A binder at this site has to cover exposed nonpolar side chains and glycine-rich stretches of backbone without stranding the charged groups around them. The target is an MmcQ/YjbR family DNA-binding protein from Rhodococcus, the site spans several strands and their loops, and the binder is a nanobody.

Target sequence: MHAHCAALPDAELTHPFGPETSVYKTGGKIFAVLGAGDDGNDRLTLKCAPEHAEVLVGEHTHIVPGYHMNKRHWVTIRLDGDVPDGLVEDLIEESHALVHRKRGAR

Starting nanobody: QVQLQESGGGLVQAGGSLRLSCAASGSILSIFLMGWYRQAPGKQRELVAAIIPFGRIKYANSVKGRFTISRDNAANTVYLQMNSLKPEDTAVYYCNVYVEGPDGETKDYWGQGTQVTVSS

Predicted structure:
């Protein structure tokens, strides 16, 4: 999932508080947070439209409201679960697009 | 429009304790990452403690077992309990928080710093 985040337009990787946490930004704003939980399994937090987040959380055991964030605007995906890789990649692109849309005006 | 108010610093004898507070105010939906840094005179700023994603807490090796980071989500406040203080803990302590604002955008903020002085 790191490679998919890094390939998106204007993606910048930072490690706030050290290497255990990967924060992907575009234009200084966060679109993805990647790191391991206490169980050693990787998790990914993404921005998501509130109605889409509600559907995802309701349909997937391994998608929950975002950790310590506004739960209506973010989801956390357990990457050791049954969430298909294609869906995760689509959600990464959606998160980036939600943040990046404010930058393209000409 | 987020402001951080740091407090709880001061002068203390070696072996003593202090509790730092960092209260965030303004346009805040949530705080999801938070930590404390310190900078001693002539040295680079270093990480002391952080609450990182997914329920994890990180400490610098030099403070493990002596310092405890905690948070009060209702008060938008992060704390650093500092016990068994040593002269080498003398520094300006800064809180750093990552905030989601009401428009859904996320940014990080830094406090202005609070002085901790530990006398031998």
């Amino acid at each position: 999932m790191h490679a998919h985040c890094a390939a998106l337009p204007d993606a910048e990787l930072t490690h706030p508080f050290g290497p255990e946490t990967s924060v992907y930004k575009t234009g200084g704003k966060i679109f993805a947070v990647l790191g391991a939980g206490d169980d050693g399994n990787d998790r990914l937090t993404l921005k998501c439209a509130p109605e889409h987040a509600e559907v995802l959380v309701g349909e997937h055991t391994h998608i929950v409201p975002g950790y310590h964030m506004n739960k209506r605007h973010w989801v956390t995906i357990r990457l050791d679960g049954d969430v298909p890789d294609g869906l995760v990649e689509d959600l990464i692109e959606e998160s980036h697009a939600l943040v990046h849309r404010k930058r393209g005006a000409r | 429009q987020v402001q951080l108010q740091e407090s709880g610093g001061g002068l203390v004898q070696a072996g003593g304790s202090l509790r730092l507070s960092c209260a965030a105010s303004g346009s805040i939906l949530s705080i999801f990452l938070m930590g404390w840094y310190r900078q001693a005179p002539g040295k680079q700023r270093e990480l002391v403690a952080a609450i990182i994603p997914f329920g994890r807490i990180k400490y610098a090796n030099s403070v493990k077992g002596r310092f405890t980071i905690s948070r009060d989500n209702a008060a938008n406040t992060v704390y650093l309990q500092m016990n068994s203080l040593k002269p080498e803990d003398t520094a300006v302590y800064y809180c750093n928080v990552y905030v989601e604002g009401p428009d859904g955008e996320t940014k990080d903020y830094w406090g202005q710093g609070t002085q901790v002085t530990v006398s031998s």

Numbering runs sequentially along each chain, not by an antibody scheme. All structures and effects described here come from computation, not from experiment.

At the start, target Phe17 lies against binder Tyr37, Leu47, Ala50, Ile52, Asn96 and Tyr98. The binder's CDR1 loop meets target His68, Met69 and Asn70, CDR2 lays Phe54 across the strands, and CDR3 runs past target Lys29 and Ile30. Each variant is compared with the parent sequence, the best design so far, and its edits carry forward only if it does better.

## Variant 1: I31L, F32T, Y98D

According to the prediction, I31L, F32T and Y98D make the binder far worse at holding the target. In the parent sequence, Phe32 covers target Ile30, His68 and Met69, Tyr98 rests on target Pro16 and Phe17, and Ile31 only grazes target His68. The variant cannot be placed reliably, plausibly because aromatic rings give way to small polar groups.

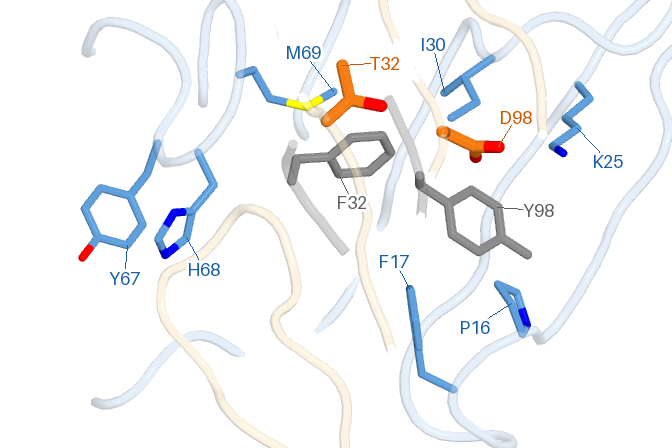
F32T and Y98D near target Pro16, Phe17, Ile30 and Met69, with old side chains gray, new ones orange and target residues blue. The close-ups each come from a single predicted structure, whose polar contacts are dashed; the discussion ignores those that don't recur across predictions.

## Variant 2: R56Y, D108Q

With R56Y and D108Q, predicted affinity is diminished versus the parent sequence. Binder position 56 still lies on target Gly37, and position 108 still skims target Lys25. Contacts elsewhere come and go, with binder Tyr37 leaving target Phe17, but nothing clearly explains the decline.

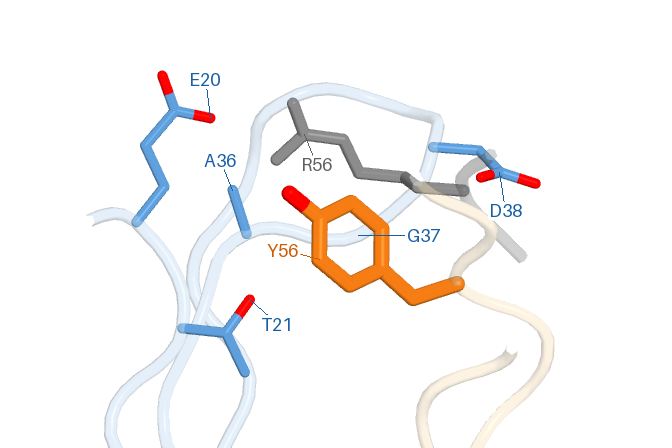
R56Y beside target Ala36, Gly37 and Asp38.

## Variant 3: F32Y, L33R, I52G, P53I

For modelled binding, F32Y, L33R, I52G and P53I are very harmful. The original residues meet largely nonpolar surface, including target Pro16, Phe17, Ile30 and Val33. No dependable pose emerges. A new charge near target Pro16 and a missing side chain beside target Phe17 are both reasonable suspects.

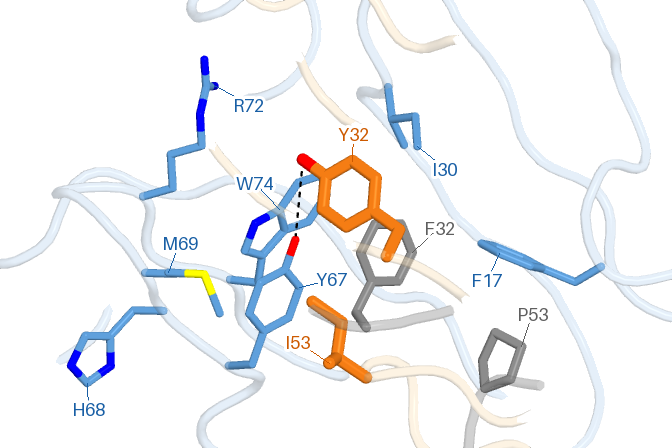
F32Y and P53I with target Phe17, Ile30, Met69 and Trp74.

## Variant 4: F32D, K58Q

F32D and K58Q are predicted to leave the binder far worse at holding the target. Binder Lys58 had formed a salt bridge with target Glu20 and a hydrogen bond to the backbone of target Phe17. Glutamine cannot keep the charge pair, and aspartate is a poor substitute for the ring of binder Phe32, though without a trustworthy pose this remains inference.

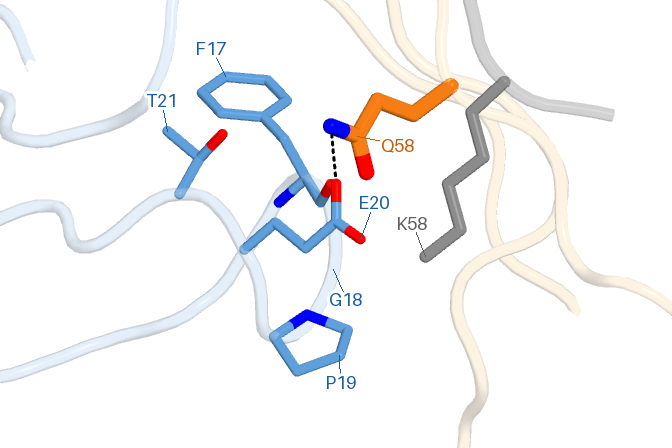
K58Q beside the target loop from Phe17 to Thr21.

## Variant 5: I52Y, P53S

After I52Y and P53S, computed affinity falls far below that of the parent sequence. Binder Ile52 had touched target Phe17, and Pro53 had touched target Thr21 and Val33. The variant's placement is uncertain, but tyrosine may crowd the target loop while serine gives up nonpolar surface.

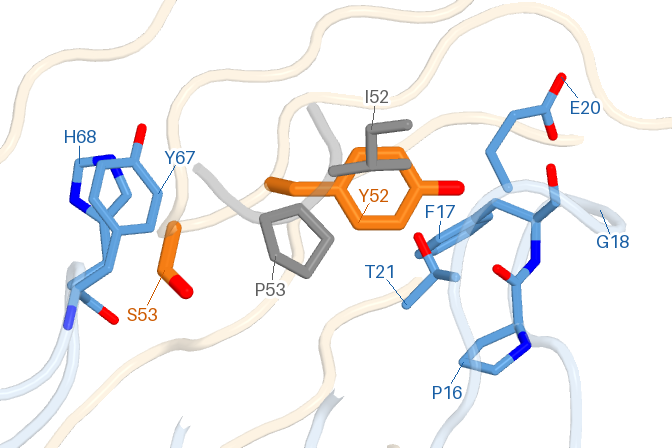
I52Y and P53S laid onto the parent's pose, near target Phe17, Glu20 and Thr21.

## Variant 6: F54W, R56I, K107R

For predicted binding, F54W, R56I and K107R are beneficial, and this becomes the parent sequence. Binder Trp54 keeps target Gly35 and Arg43, trades Ala36, Tyr67 and Thr76 for Thr21, Val33 and Leu34, and hydrogen-bonds to target Thr45. An indole offers a broad face and an NH donor, which probably suits these strands, though the edit is not isolated.

Binder Ile56 stays on target Gly37, and position 107 makes no steady contact before or after. The pose also shifts: target Phe17 leaves binder Tyr37, Leu47 and Ala50 and meets binder Phe32.

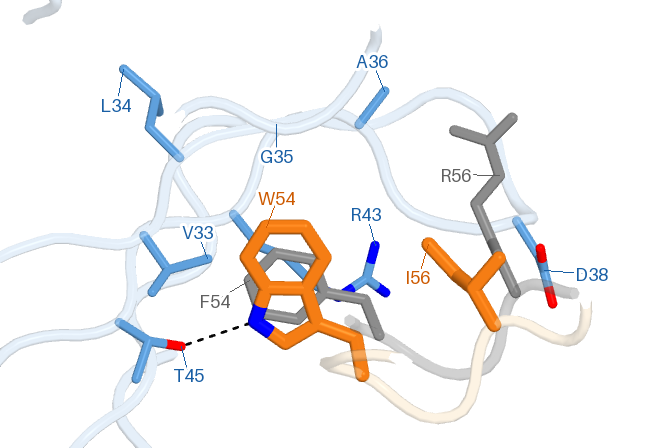
F54W and R56I with target Val33, Gly35, Asp38, Arg43 and Thr45.

## Variant 7: G101L, T106V

According to the prediction, G101L and T106V make the binder worse at holding the target. Binder Val106 still rests on target Ile30 but lacks the hydrogen bonds that threonine made with target Lys25 and Gly28. Position 101 has no lasting contact either way. The lost bonds may matter, as may the departure of binder Ser30 and Phe32 from target Trp74.

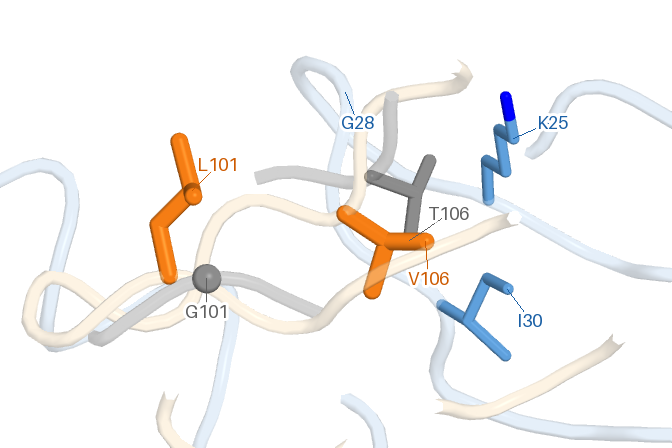
T106V and G101L, shown with target Lys25, Gly28 and Ile30.

## Variant 8: L33S, P53I, G101L, E105L

With L33S, P53I, G101L and E105L, predicted affinity improves, and all four carry forward. Binder Ile53 keeps proline's contacts with target Phe17 and Val33 and also reaches Thr45. Binder Leu105 covers target Gly28 as well as Lys29, while Ser33 stays on target Phe17 and Leu101 finds no steady partner. Fuller nonpolar packing at positions 53 and 105 is a plausible source of the gain.

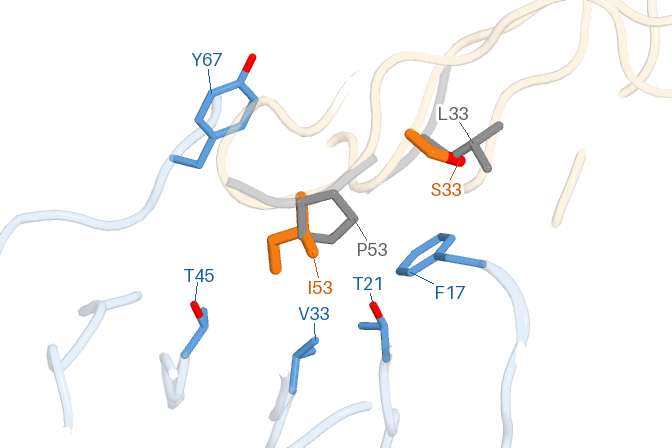
P53I and L33S near target Phe17, Val33 and Thr45.

## Variant 9: L29S, T106V

For modelled binding, L29S and T106V are beneficial, and both enter the parent sequence. Binder Ser29 only brushes target Asn70, where leucine had packed, and framework Asn76 gains a hydrogen bond to target His68. Binder Val106 loses the hydroxyl's bonds but this time keeps the main-chain bond to target Gly28. That may explain the contrast with variant 7, although the background and companion edit differ too.

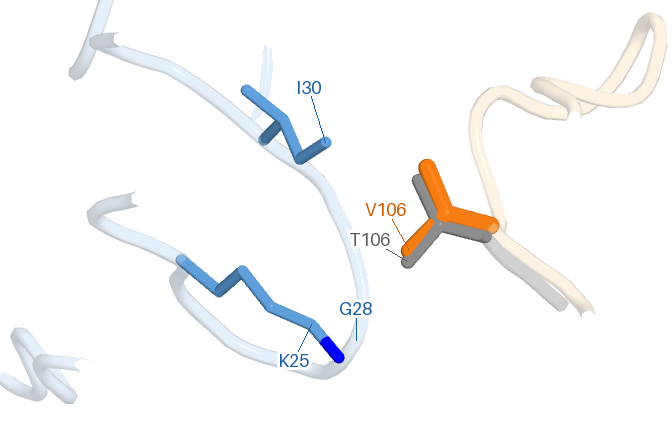
T106V beside target Lys25, Gly28 and Ile30.

## Variant 10: W54F, L105K

W54F and L105K are predicted to make the binder far worse at holding the target. Binder Phe54 cannot hydrogen-bond to target Thr45, and it gives up target Thr21, Leu34 and Ala36 while picking up Thr76. Binder Lys105 bonds to the backbone of target Gly27 but brings a like charge beside target Lys29. Either edit could be costly.

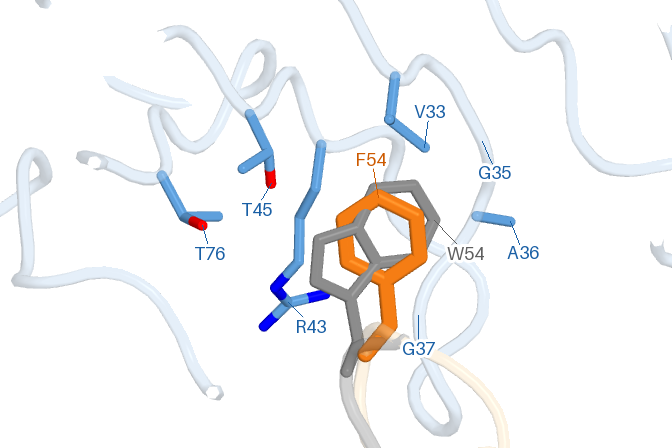
W54F with target Val33, Gly35, Arg43, Thr45 and Thr76.

## Variant 11: I31N, I56R, G104E

After I31N, I56R and G104E, computed affinity is diminished. Where glycine made only glancing contact, binder Glu104 forms salt bridges with target Lys29, Lys47 and Lys102. However, binder Asn31 loses the packing on target His68, and Arg56 swaps packing on target Gly37 for a bond to the Ala36 backbone. The new charge pairs, which must compete with water, apparently do not compensate.

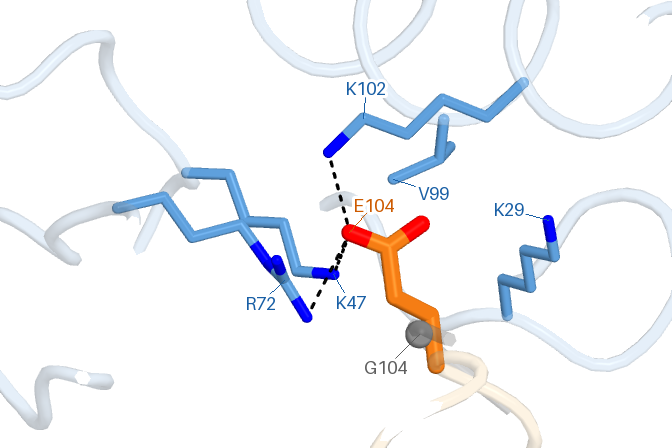
G104E among target Lys29, Lys47 and Lys102.

## Variant 12: S30N, W54F, I56R

For predicted binding, S30N, W54F and I56R are very harmful. Binder Ser30 had hydrogen-bonded to target Trp74 and the Asn70 backbone, whereas asparagine simply leans on target Tyr67. Binder Phe54 again lacks the bond to target Thr45, and Arg56 leaves target Gly37 and Asp38 to pair with Glu20. Binder Ile31 and Arg71 also release target His68, suggesting a widespread loosening.

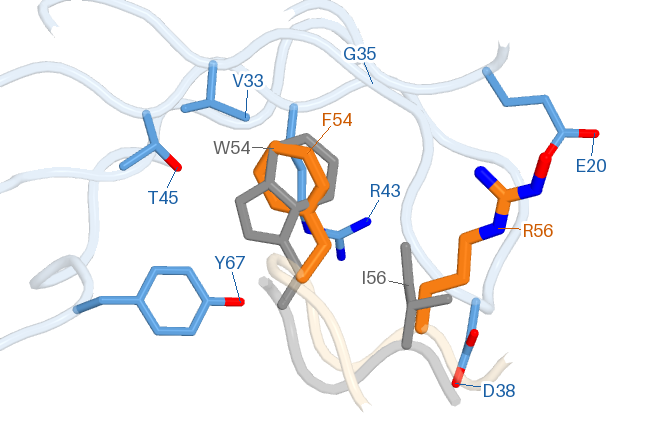
W54F and I56R near target Glu20, Val33, Asp38 and Thr45.

## Variant 13: G55V, L105I, V106G

In the prediction, G55V, L105I and V106G leave the binder far worse at holding the target. Binder Gly106 keeps the main-chain bond to target Gly28 but has no side chain to cover target Ile30, so that bond alone seems insufficient. Binder Ile105 loses target Lys29. Val55, like the glycine before it, hardly meets the target, yet it may distort CDR2, since neighbouring Ile53 comes off target Phe17.

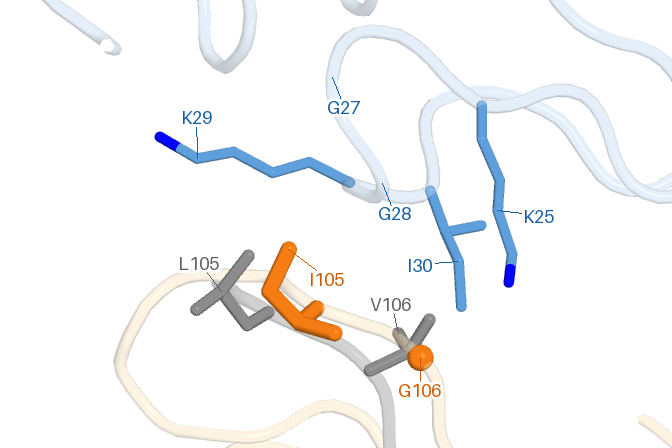
V106G and L105I along target Gly28, Lys29 and Ile30.

## Variant 14: S33D, I52V, I53Y

With S33D, I52V and I53Y, expected affinity drops sharply. Binder Asp33 and Val52 remain on target Phe17, although a carboxylate is an awkward partner for that ring. Binder Tyr53 abandons target Phe17 and Val33 and hydrogen-bonds to target Thr76 and the Tyr67 backbone. It may be too long for the space that isoleucine fills.

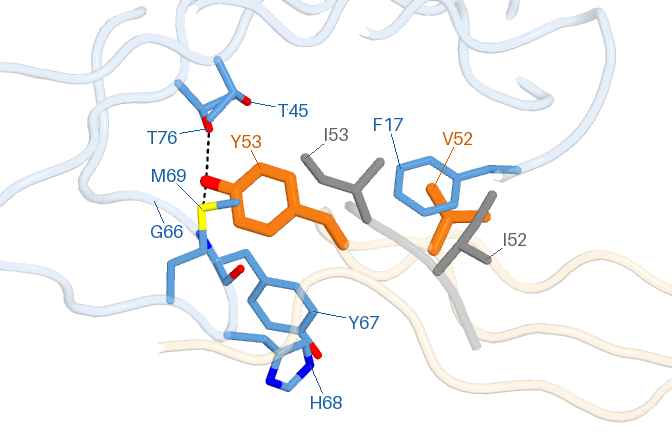
I53Y and I52V with target Phe17, Thr45, Tyr67 and Thr76.

## Variant 15: S29L, S33P, W54F

For modelled binding, S29L, S33P and W54F are very harmful, and no reliable complex results. Binder Leu29 was accommodated in earlier parents. Likelier causes are the loss of the indole that bonds to target Thr45, and a proline that constrains the binder's backbone beside target Phe17.

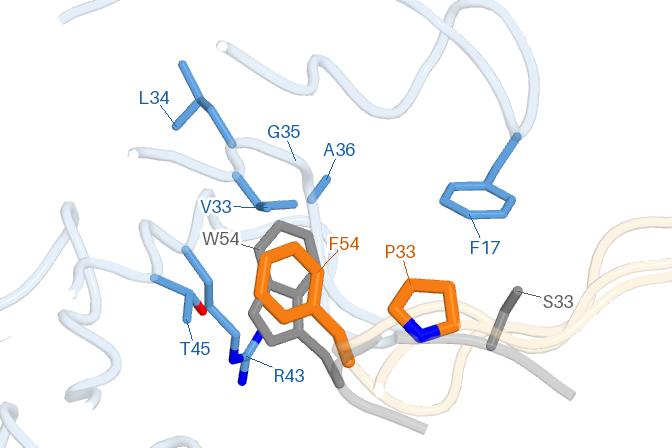
W54F and S33P near target Phe17, Val33 and Thr45.

## Variant 16: S30Y, I52W, E100Y

S30Y, I52W and E100Y are predicted to make the binder far worse at holding the target. In the parent sequence, Ser30 and Glu100 hydrogen-bond to target Trp74, Glu100 pairs with target Lys47, and Ile52 sits against target Phe17. Bulky rings could crowd these places and would remove the charge pair, but the pose is too uncertain to show it.

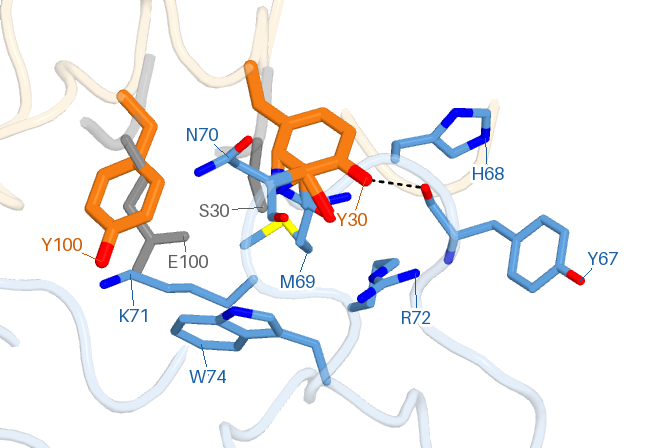
S30Y and E100Y near target Met69, Asn70 and Trp74.

## Variant 17: W54M, I56H, E100Y, G104D

After W54M, I56H, E100Y and G104D, computed affinity is greatly diminished, with no convincing placement. Methionine lacks the flat face and donor that binder Trp54 presents to the strands, and Tyr100 cannot form a salt bridge with target Lys47. The effects of binder His56 near target Gly37, and of Asp104 near target Lys29, cannot be separated out.

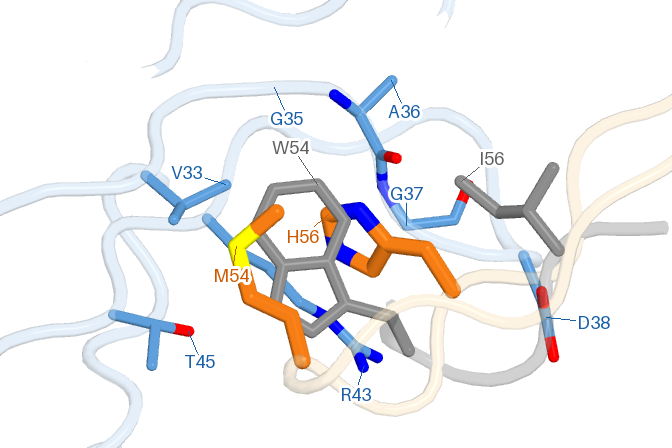
W54M and I56H with target Val33, Gly37, Asp38 and Thr45.

## Variant 18: I53A, Y98A

For predicted binding, I53A and Y98A are very harmful. Both original side chains touch target Phe17, with binder Ile53 also reaching target Val33 and Thr45, and Tyr98 reaching target Pro16. The variant finds no well-defined pose, probably because alanines leave too little surface around that target loop.

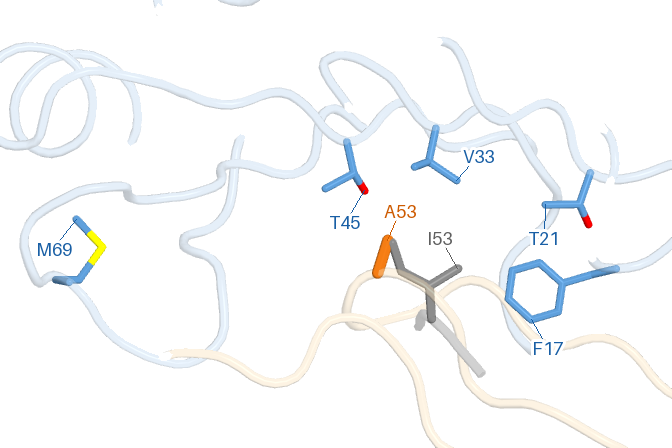
I53A near target Phe17, Val33 and Thr45.

## Variant 19: W54F, I56R, V106T

According to the prediction, W54F, I56R and V106T make the binder far worse at holding the target. All three restore starting residues. Binder Thr106 regains its hydroxyl bonds to target Lys25 and Gly28, but Phe54 loses target Thr45, Arg56 stops covering target Gly37 and Asp38, and binder Ile31, Arg71 and Asn76 lose contacts with target His68. These losses seem to outweigh the recovered bonds.

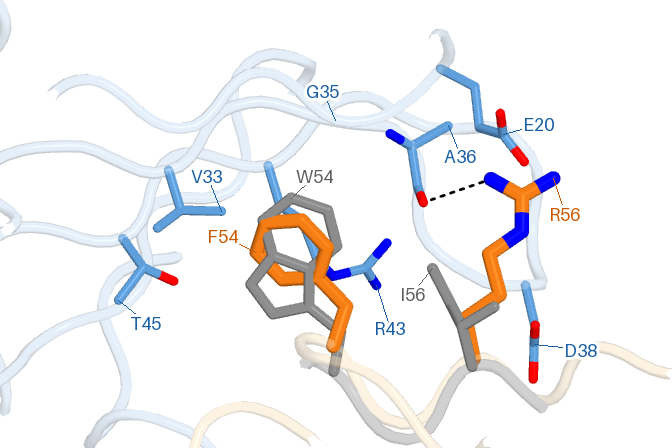
W54F and I56R with target Val33, Ala36, Asp38 and Arg43.

## What this target wants

The best design is variant 9, which is predicted to bind far better than the start. It carries L29S, L33S, P53I, F54W, R56I, G101L, E105L, T106V and K107R.

Final sequence: QVQLQESGGGLVQAGGSLRLSCAASGSISSIFSMGWYRQAPGKQRELVAAIIIWGIIKYANSVKGRFTISRDNAANTVYLQMNSLKPEDTAVYYCNVYVELPDGLVRDYWGQGTQVTVSS

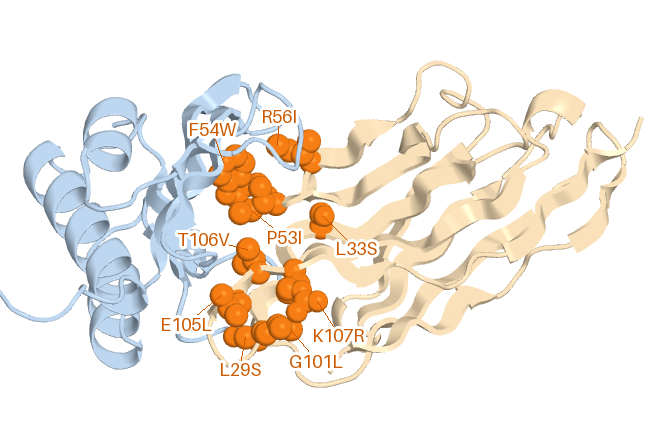
The final complex, with the target pale blue, the binder pale orange and side chains that differ from the start as orange spheres.

Because edits always come in groups, preferences at single positions are inferences. The predictions most consistently favor tryptophan at binder position 54, spread over target Val33 to Ala36 and bonded to target Thr45. Beside it they favor aliphatic side chains, Ile53 and Ile56. Target Phe17 is best enclosed by binder Phe32, Ser33, Ile52, Ile53 and Tyr98, with binder Lys58 pairing with target Glu20 nearby.

Elsewhere they favor a small hydroxyl at binder position 30 for target Asn70 and Trp74, and an acid at position 100 for target Lys47 and Trp74. Binder Ile31 and framework Arg71, Asn73 and Asn76 hold target His68. Nonpolar Leu105 and Val106 in the binder suit target Gly28 to Ile30, at least when the main-chain bond to Gly28 survives.

The predictions disfavor designs that replace the indole, strip side chains from around target Phe17, put charges into that nonpolar cluster, or force large rings into binder positions 30, 52 or 53. Extra salt bridges and hydrogen bonds are not expected to help when established packing is lost along the way.